Engineer: The target is a 2,3-diphosphoglycerate-dependent phosphoglycerate mutase from Bacillota: MKSYIIHFIRHGSIDETLSGKYIGTTDVPLSDKGKMELRKLDYEYRYPGCQAVFTSPLKRCTQTCKILYPEQNPLVIANLSECNFGEWEGKTANDLNGDENFQKWLAGDPSVKPPRGESNADFTRRICKMFESIVEGLIKTGTTESVIITHGGVIMTLLAVYGMPQAKPFEWVMDNGFGYSVRITPQLWQRDKIMEVFSVIPEKKDVED

The starting design is a 70-residue minibinder: MRRYSFRRLSRREAEEVLERFNEEFLSLVRRHPDYVLYVDDDGDAYAVPLPGQAFRITIDGDEVDISPVF

Predicted complex (target, then binder):
Amino acid sequence: MKSYIIHFIRHGSIDETLSGKYIGTTDVPLSDKGKMELRKLDYEYRYPGCQAVFTSPLKRCTQTCKILYPEQNPLVIANLSECNFGEWEGKTANDLNGDENFQKWLAGDPSVKPPRGESNADFTRRICKMFESIVEGLIKTGTTESVIITHGGVIMTLLAVYGMPQAKPFEWVMDNGFGYSVRITPQLWQRDKIMEVFSVIPEKKDVED
Amino acid sequence: MRRYSFRRLSRREAEEVLERFNEEFLSLVRRHPDYVLYVDDDGDAYAVPLPGQAFRITIDGDEVDISPVF
């Protein structure tokens, strides 16, 4: 009977000089431009209200949370962090093109991971386990509307694993500051581990009189 | 409802996008003959290796920006 709404929000923009680089656990902050973009989005669009906020511990996420939900006391969840790219952090695909381990990793070889980083399988396992724990907690406490501020890889992976309609991870791509709303009903979740993707966030405001 | 919808590129369209890449990235894409190109509603292209990682390709005039989707 009760449904539970979760709003996923990708952190705001970081420094443009990092464009094209693998940035996972490297703890870069929002750029000044990224902060302005979030404030403009918050002014021009409607971010949803919520009863609870969860955030990745990385600066770009906690700063996004402070800008969009300044009145909230967020729960900082370590396992909401982006994929750890290990020694590939700060490098572009072109920098790594000659690395045969990188080529195998791109092709999805389960035996390969970034040196001192996470395989795709390990990343998926940790974020799915974390998300299922969050959902269980929301149901137990009756928290029917919440926000999760995290990273693009986390959101796309969770939507690919649990989302309805089914889609490949890249099909859930979103720009910085954007995200998706999902609806979970406890019976369907417990039976099938699926959630309905029903909206893009933030929503445009209606035209004022 | 998702923000983006995607269209798979024809061979000719894909070749046109690939002509804007430097040789090193072209060799990356071509090492994976199962790469499929898609385009979203804003005209951005995506190179998707199977079962691997995707790259977003933004073309603004003569500028091409290539980034992992992650």

How does it sit?

Analyst: Every structure and binding outcome here is computed, not measured. The binder's strands cover target Phe170 and Val173, its second helix lies against target Asn97 and Leu106, and its C-terminal end reaches target Tyr22 and Phe85. This is our reference until a design improves on it.

Engineer: Any binding penalty from mutating the binder's phenylalanine 25 to tyrosine, tyrosine 35 to isoleucine and aspartate 65 to glutamate?

Analyst: Yes, a predicted penalty. Asp65 hydrogen-bonds to target Ser19 in the reference, while the two rings only graze the target. A longer glutamate might spoil that bond, but the design has no reliable pose to check.

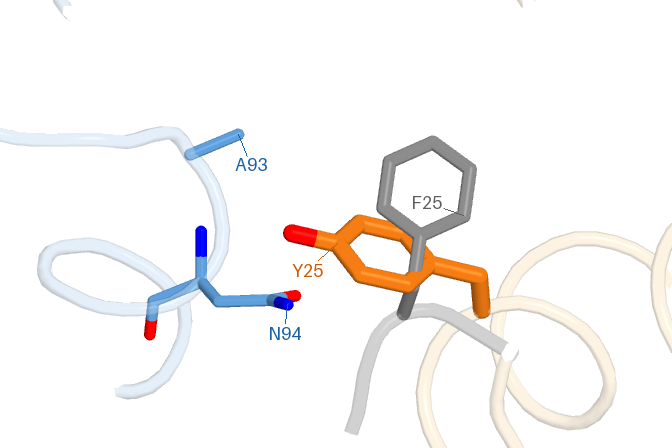
Phenylalanine 25 to tyrosine, overlaid on the reference pose, with the old side chain gray, the new one orange, and target Ala93 and Asn94 blue. The close-ups each come from a single predicted structure, whose polar contacts are dashed; the description keeps to bonds found in a majority of the models.

Engineer: Before I order glycine 52 to isoleucine with phenylalanine 70 to leucine, does the pair hurt binding?

Analyst: Yes, predicted binding suffers. Gly52 skims target Leu106 through Gly108, and Phe70 nestles against target Phe85 and Phe123. Crowding the loop or losing the ring could be responsible, though the new placement is uncertain.

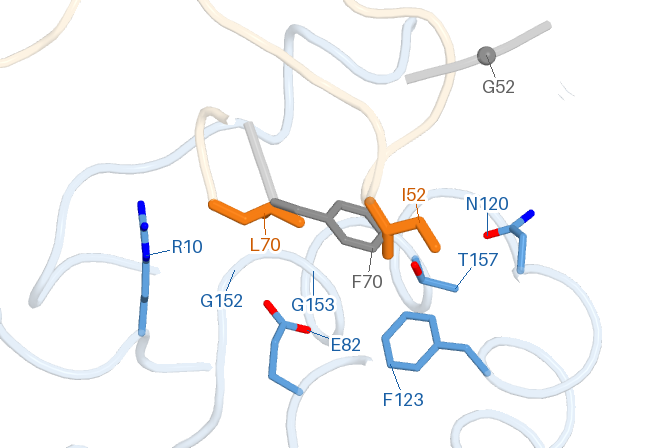
Phenylalanine 70 to leucine and glycine 52 to isoleucine, with target Glu82, Asn120 and Phe123.

Engineer: Is binding enhanced by phenylalanine 25 to aspartate plus glutamine 53 to histidine?

Analyst: No, it is predicted to diminish. Phe25 brushes target Asn94, while Gln53 rests on target Trp105 and Leu106. Trading a ring for a charge may unsettle the helix, but without a dependable pose that remains a guess.

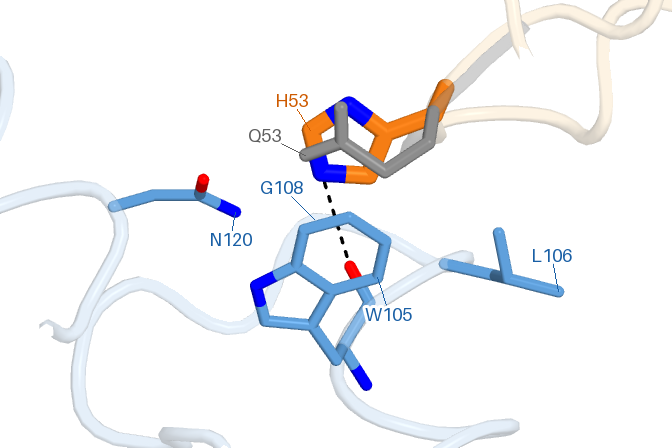
Glutamine 53 to histidine beside target Trp105, Leu106 and Asn120.

Engineer: Do proline 51 to glycine, glutamine 53 to histidine and phenylalanine 70 to isoleucine render the binder less effective?

Analyst: No, far more effective in the prediction, and this becomes the reference. His53 keeps glutamine's contacts and adds target Asn120. Ile70 stays on target Phe85, gaining Tyr22 and leaving Cys83, Phe123 and Gly153. Gly51 remains peripheral but may relax the loop. Elsewhere, binder Arg3 gains a backbone hydrogen bond to target Tyr180. No single mutation can take the credit.

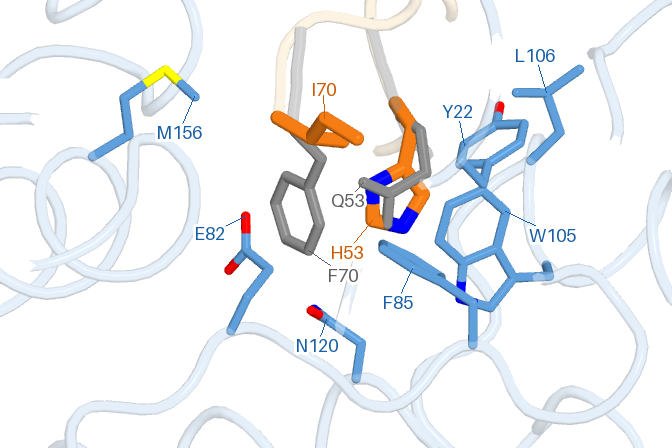
Phenylalanine 70 to isoleucine and glutamine 53 to histidine, with target Tyr22, Phe85, Trp105 and Asn120.

Engineer: Any penalty from leucine 28 to tyrosine?

Analyst: Yes, modelled binding weakens. The tyrosine still touches target Leu106 but exchanges Asn97 for Gln103. Binder Ser27 loses its hydrogen bond to target Asn97, and binder Arg31 its salt bridge to target Glu100, suggesting that the larger ring displaces the helix.

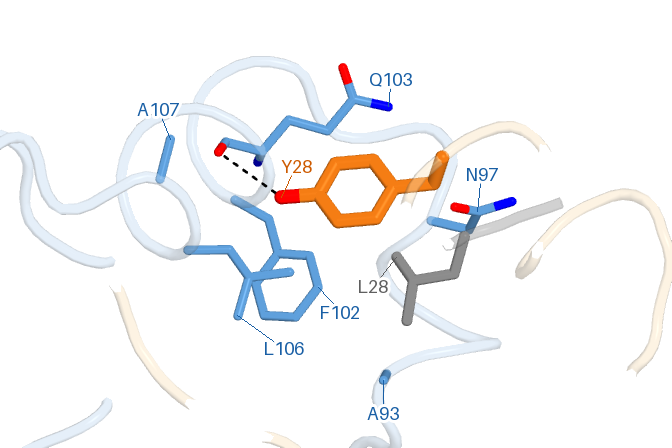
Leucine 28 to tyrosine among target Asn97, Gln103 and Leu106.

Engineer: Before histidine 32 to leucine and isoleucine 70 to arginine go on the order sheet, do they hurt binding?

Analyst: No, the prediction is essentially neutral, so the reference stays. Arg70 keeps target Phe85, forms a salt bridge with Glu82 and makes a backbone hydrogen bond to Arg10. Leu32 meets target Leu106 but gives up histidine's hydrogen bond to Gln103. Gains and losses may cancel.

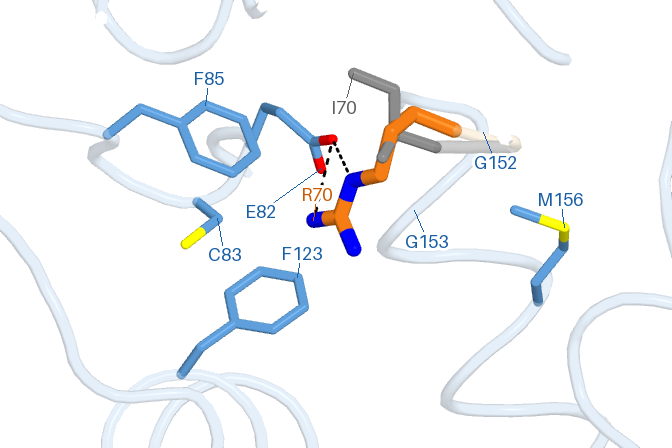
Isoleucine 70 to arginine near target Glu82 and Phe85.

Engineer: Is binding enhanced by arginine 11 to proline with leucine 28 to serine?

Analyst: Yes, the predictions show a gain, and both carry forward. Position 11 makes no lasting target contact either way. Ser28 replaces leucine's packing with a hydrogen bond to target Asn97, while binder Glu23 and Glu24 gain bonds to target Asn94 and Asn97, respectively. A small polar residue may seat this helix better, although proline could contribute.

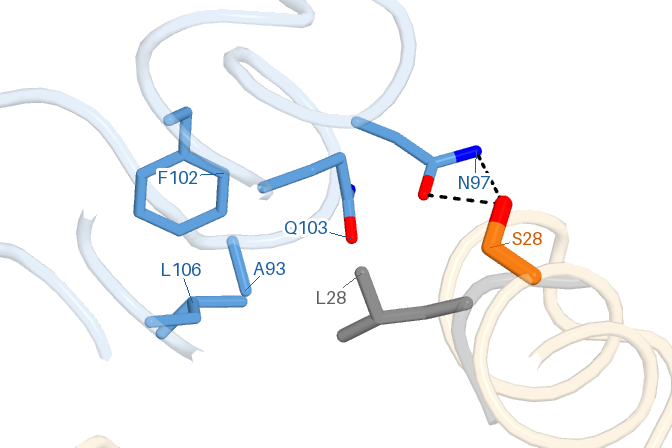
Leucine 28 to serine beside target Asn97 and Leu106.

Engineer: Do histidine 53 to methionine, alanine 54 to arginine and proline 68 to alanine make it less effective?

Analyst: Yes, it is predicted to be far less effective, with no trustworthy pose. In the reference, His53 hydrogen-bonds to target Asn120, Ala54 touches target Phe170, and Pro68 lies on target Gly20 and Tyr22. Methionine could forfeit the bond, arginine could crowd the ring, and alanine offers less surface.

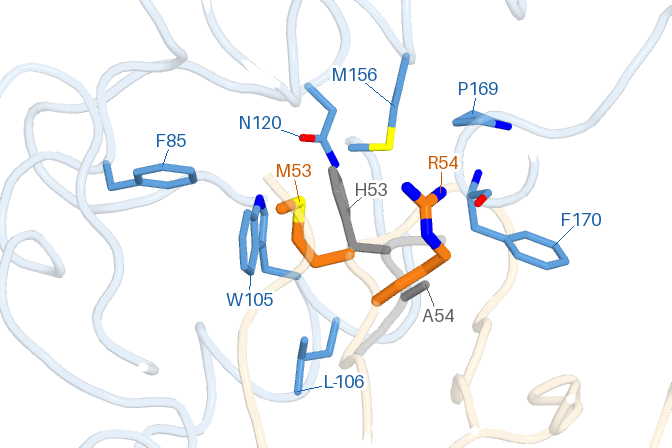
Histidine 53 to methionine and alanine 54 to arginine, with target Trp105, Asn120 and Phe170.

Engineer: Any binding penalty from glutamate 23 to asparagine?

Analyst: None; it's a large predicted bonus, giving a new reference. Local contacts don't explain it, since the hydrogen bond to target Asn94 dwindles to a light touch. Farther away, binder Met1 pairs its backbone with target Val197 and binder Arg2 meets target Ala167, so the benefit may be indirect.

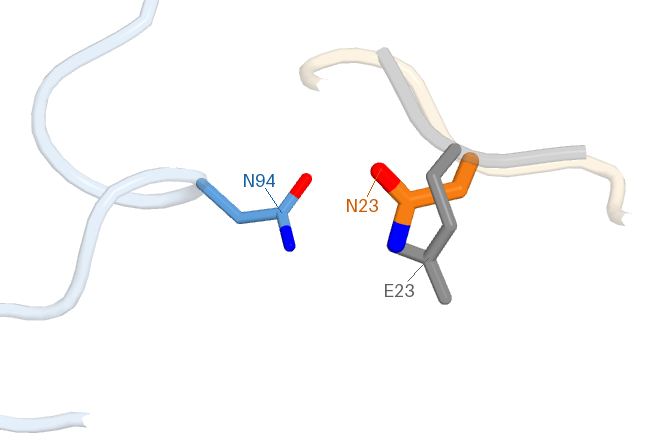
Glutamate 23 to asparagine next to target Asn94.

Engineer: Before I order tyrosine 38 to leucine, does it hurt?

Analyst: Yes, computed binding suffers badly. Leucine still touches target Phe170, but the binder shifts. Its Phe25 leaves target Asn94 and Asn97, and its Leu50 loses a backbone bond to target Leu106. The broad aromatic ring probably helps set the binder's orientation.

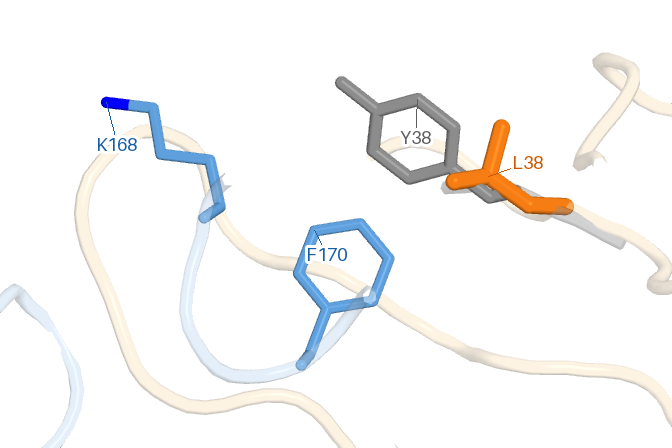
Tyrosine 38 to leucine with target Lys168 and Phe170.

Engineer: Is binding enhanced by proline 68 to alanine alone?

Analyst: No, it is sharply diminished in the prediction. Alanine retains target Tyr22 but loses Gly20, and the binder's distant Met1 lets go of target Val197. Proline's ring may supply both a close fit and a rigid backbone.

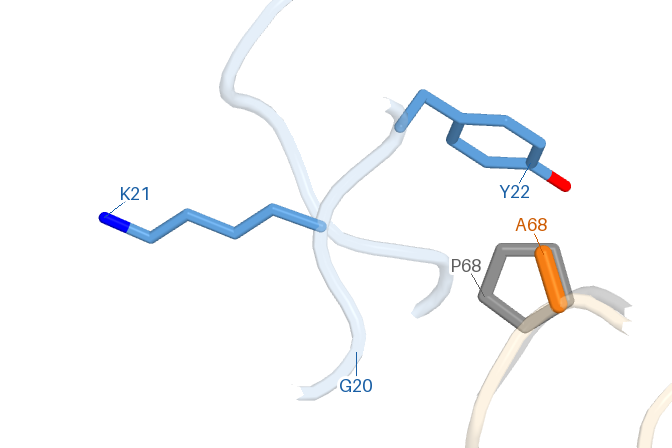
Proline 68 to alanine beside target Gly20, Lys21 and Tyr22.

Engineer: Do leucine 50 to valine and aspartate 65 to glutamine render it less effective?

Analyst: Yes, expected binding is much weaker. Val50 loses the backbone bond to target Leu106 and scarcely reaches Ala107, while Gln65 loses the hydrogen bond to target Ser19. Valine's branching near the backbone may distort the loop, and glutamine may be too long.

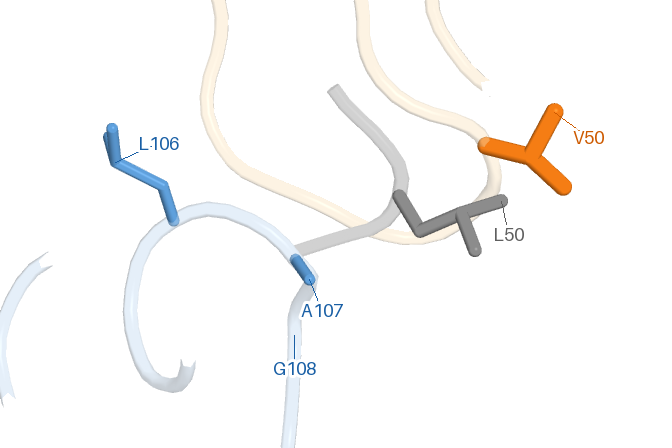
Leucine 50 to valine near target Leu106, Ala107 and Gly108.

Engineer: Any penalty from arginine 3 to lysine, phenylalanine 25 to arginine and valine 69 to leucine?

Analyst: Yes, a heavy predicted one. In this reference, Arg3 touches target Tyr180 and Val200, Phe25 lies across target Ala93, Asn94 and Asn97, and Val69 fits among target Met156, Phe170 and Val173. Any of those fits could suffer, and no convincing pose emerges to distinguish them.

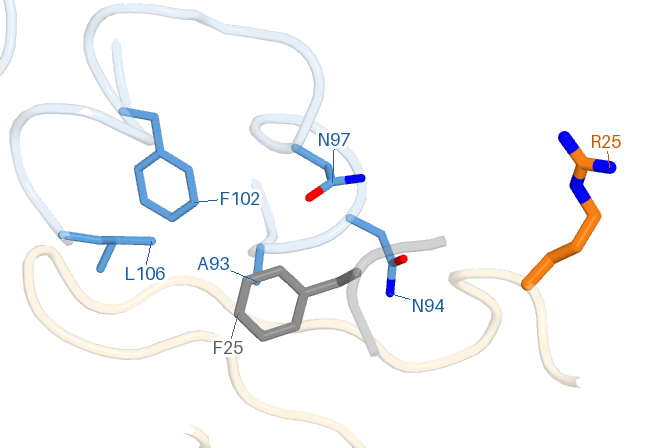
Phenylalanine 25 to arginine, overlaid on the reference pose, with target Ala93, Asn94 and Asn97.

Engineer: Before I order tyrosine 4 to lysine, serine 28 to leucine and glycine 52 to serine, do they hurt binding?

Analyst: Yes, predicted binding drops steeply. Lys4 keeps target Val173 but loses tyrosine's hydrogen bond to Asp175, despite its complementary charge. Leu28 swaps the bond to target Asn97 for contact with Leu106. Ser52 gains a backbone bond to target Leu106, apparently without making up the difference.

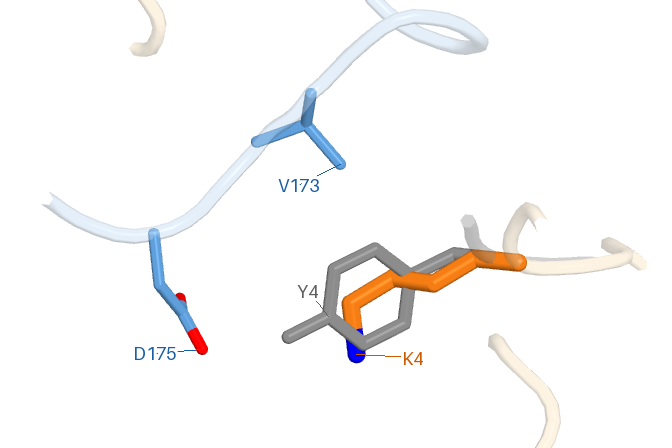
Tyrosine 4 to lysine beside target Val173 and Asp175.

Engineer: Is binding enhanced by alanine 54 to threonine with proline 68 to valine?

Analyst: No, modelled binding is greatly diminished. Thr54 still touches target Phe170, but Val68 loses target Gly20, as alanine did, and the binder's second helix loses contacts with target Asn94 and Asn97. That again suggests proline matters, though threonine may share the blame.

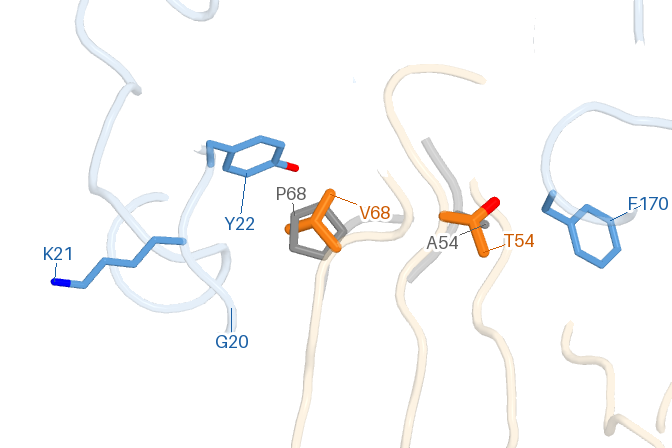
Proline 68 to valine and alanine 54 to threonine, with target Gly20, Tyr22 and Phe170.

Engineer: Which design comes out best overall?

Analyst: The one combining arginine 11 to proline, glutamate 23 to asparagine, leucine 28 to serine, proline 51 to glycine, glutamine 53 to histidine and phenylalanine 70 to isoleucine. It is predicted to bind far better than the start, with a confidently modelled interface: MRRYSFRRLSPREAEEVLERFNNEFLSSVRRHPDYVLYVDDDGDAYAVPLGGHAFRITIDGDEVDISPVI

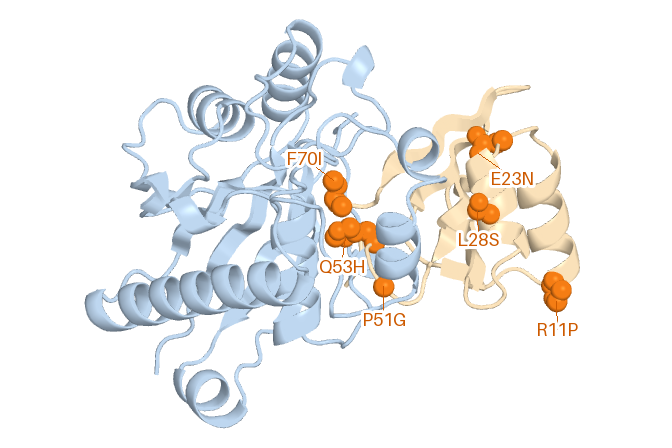
The whole final complex, with the target pale blue, the binder pale orange and the mutated side chains as orange spheres.

Engineer: So what does this target want from a binder?

Analyst: The predictions favor aromatic and hydrophobic cover over target Phe170 and Val173, supplied by binder Phe6, Tyr38, Tyr46, Val48 and Val69. Single mutations give the clearest guidance: tyrosine over leucine at binder position 38, proline over alanine at 68, and asparagine over glutamate at 23.

Combined mutations offer softer support for small, polar Ser28 and aromatic Phe25 facing target Asn97, and for a loop with Leu50, Gly51 and His53 beside target Trp105 and Leu106. They also favor keeping the hydrogen bonds from binder Tyr4 to target Asp175 and from binder Asp65 to target Ser19. Binder position 70, against target Phe85, appears to accept isoleucine or arginine.

On these predictions, avoid a bulky ring at binder position 28 and losing the rings at 38 or 68, and be wary of charge at 25 or a longer side chain at 65.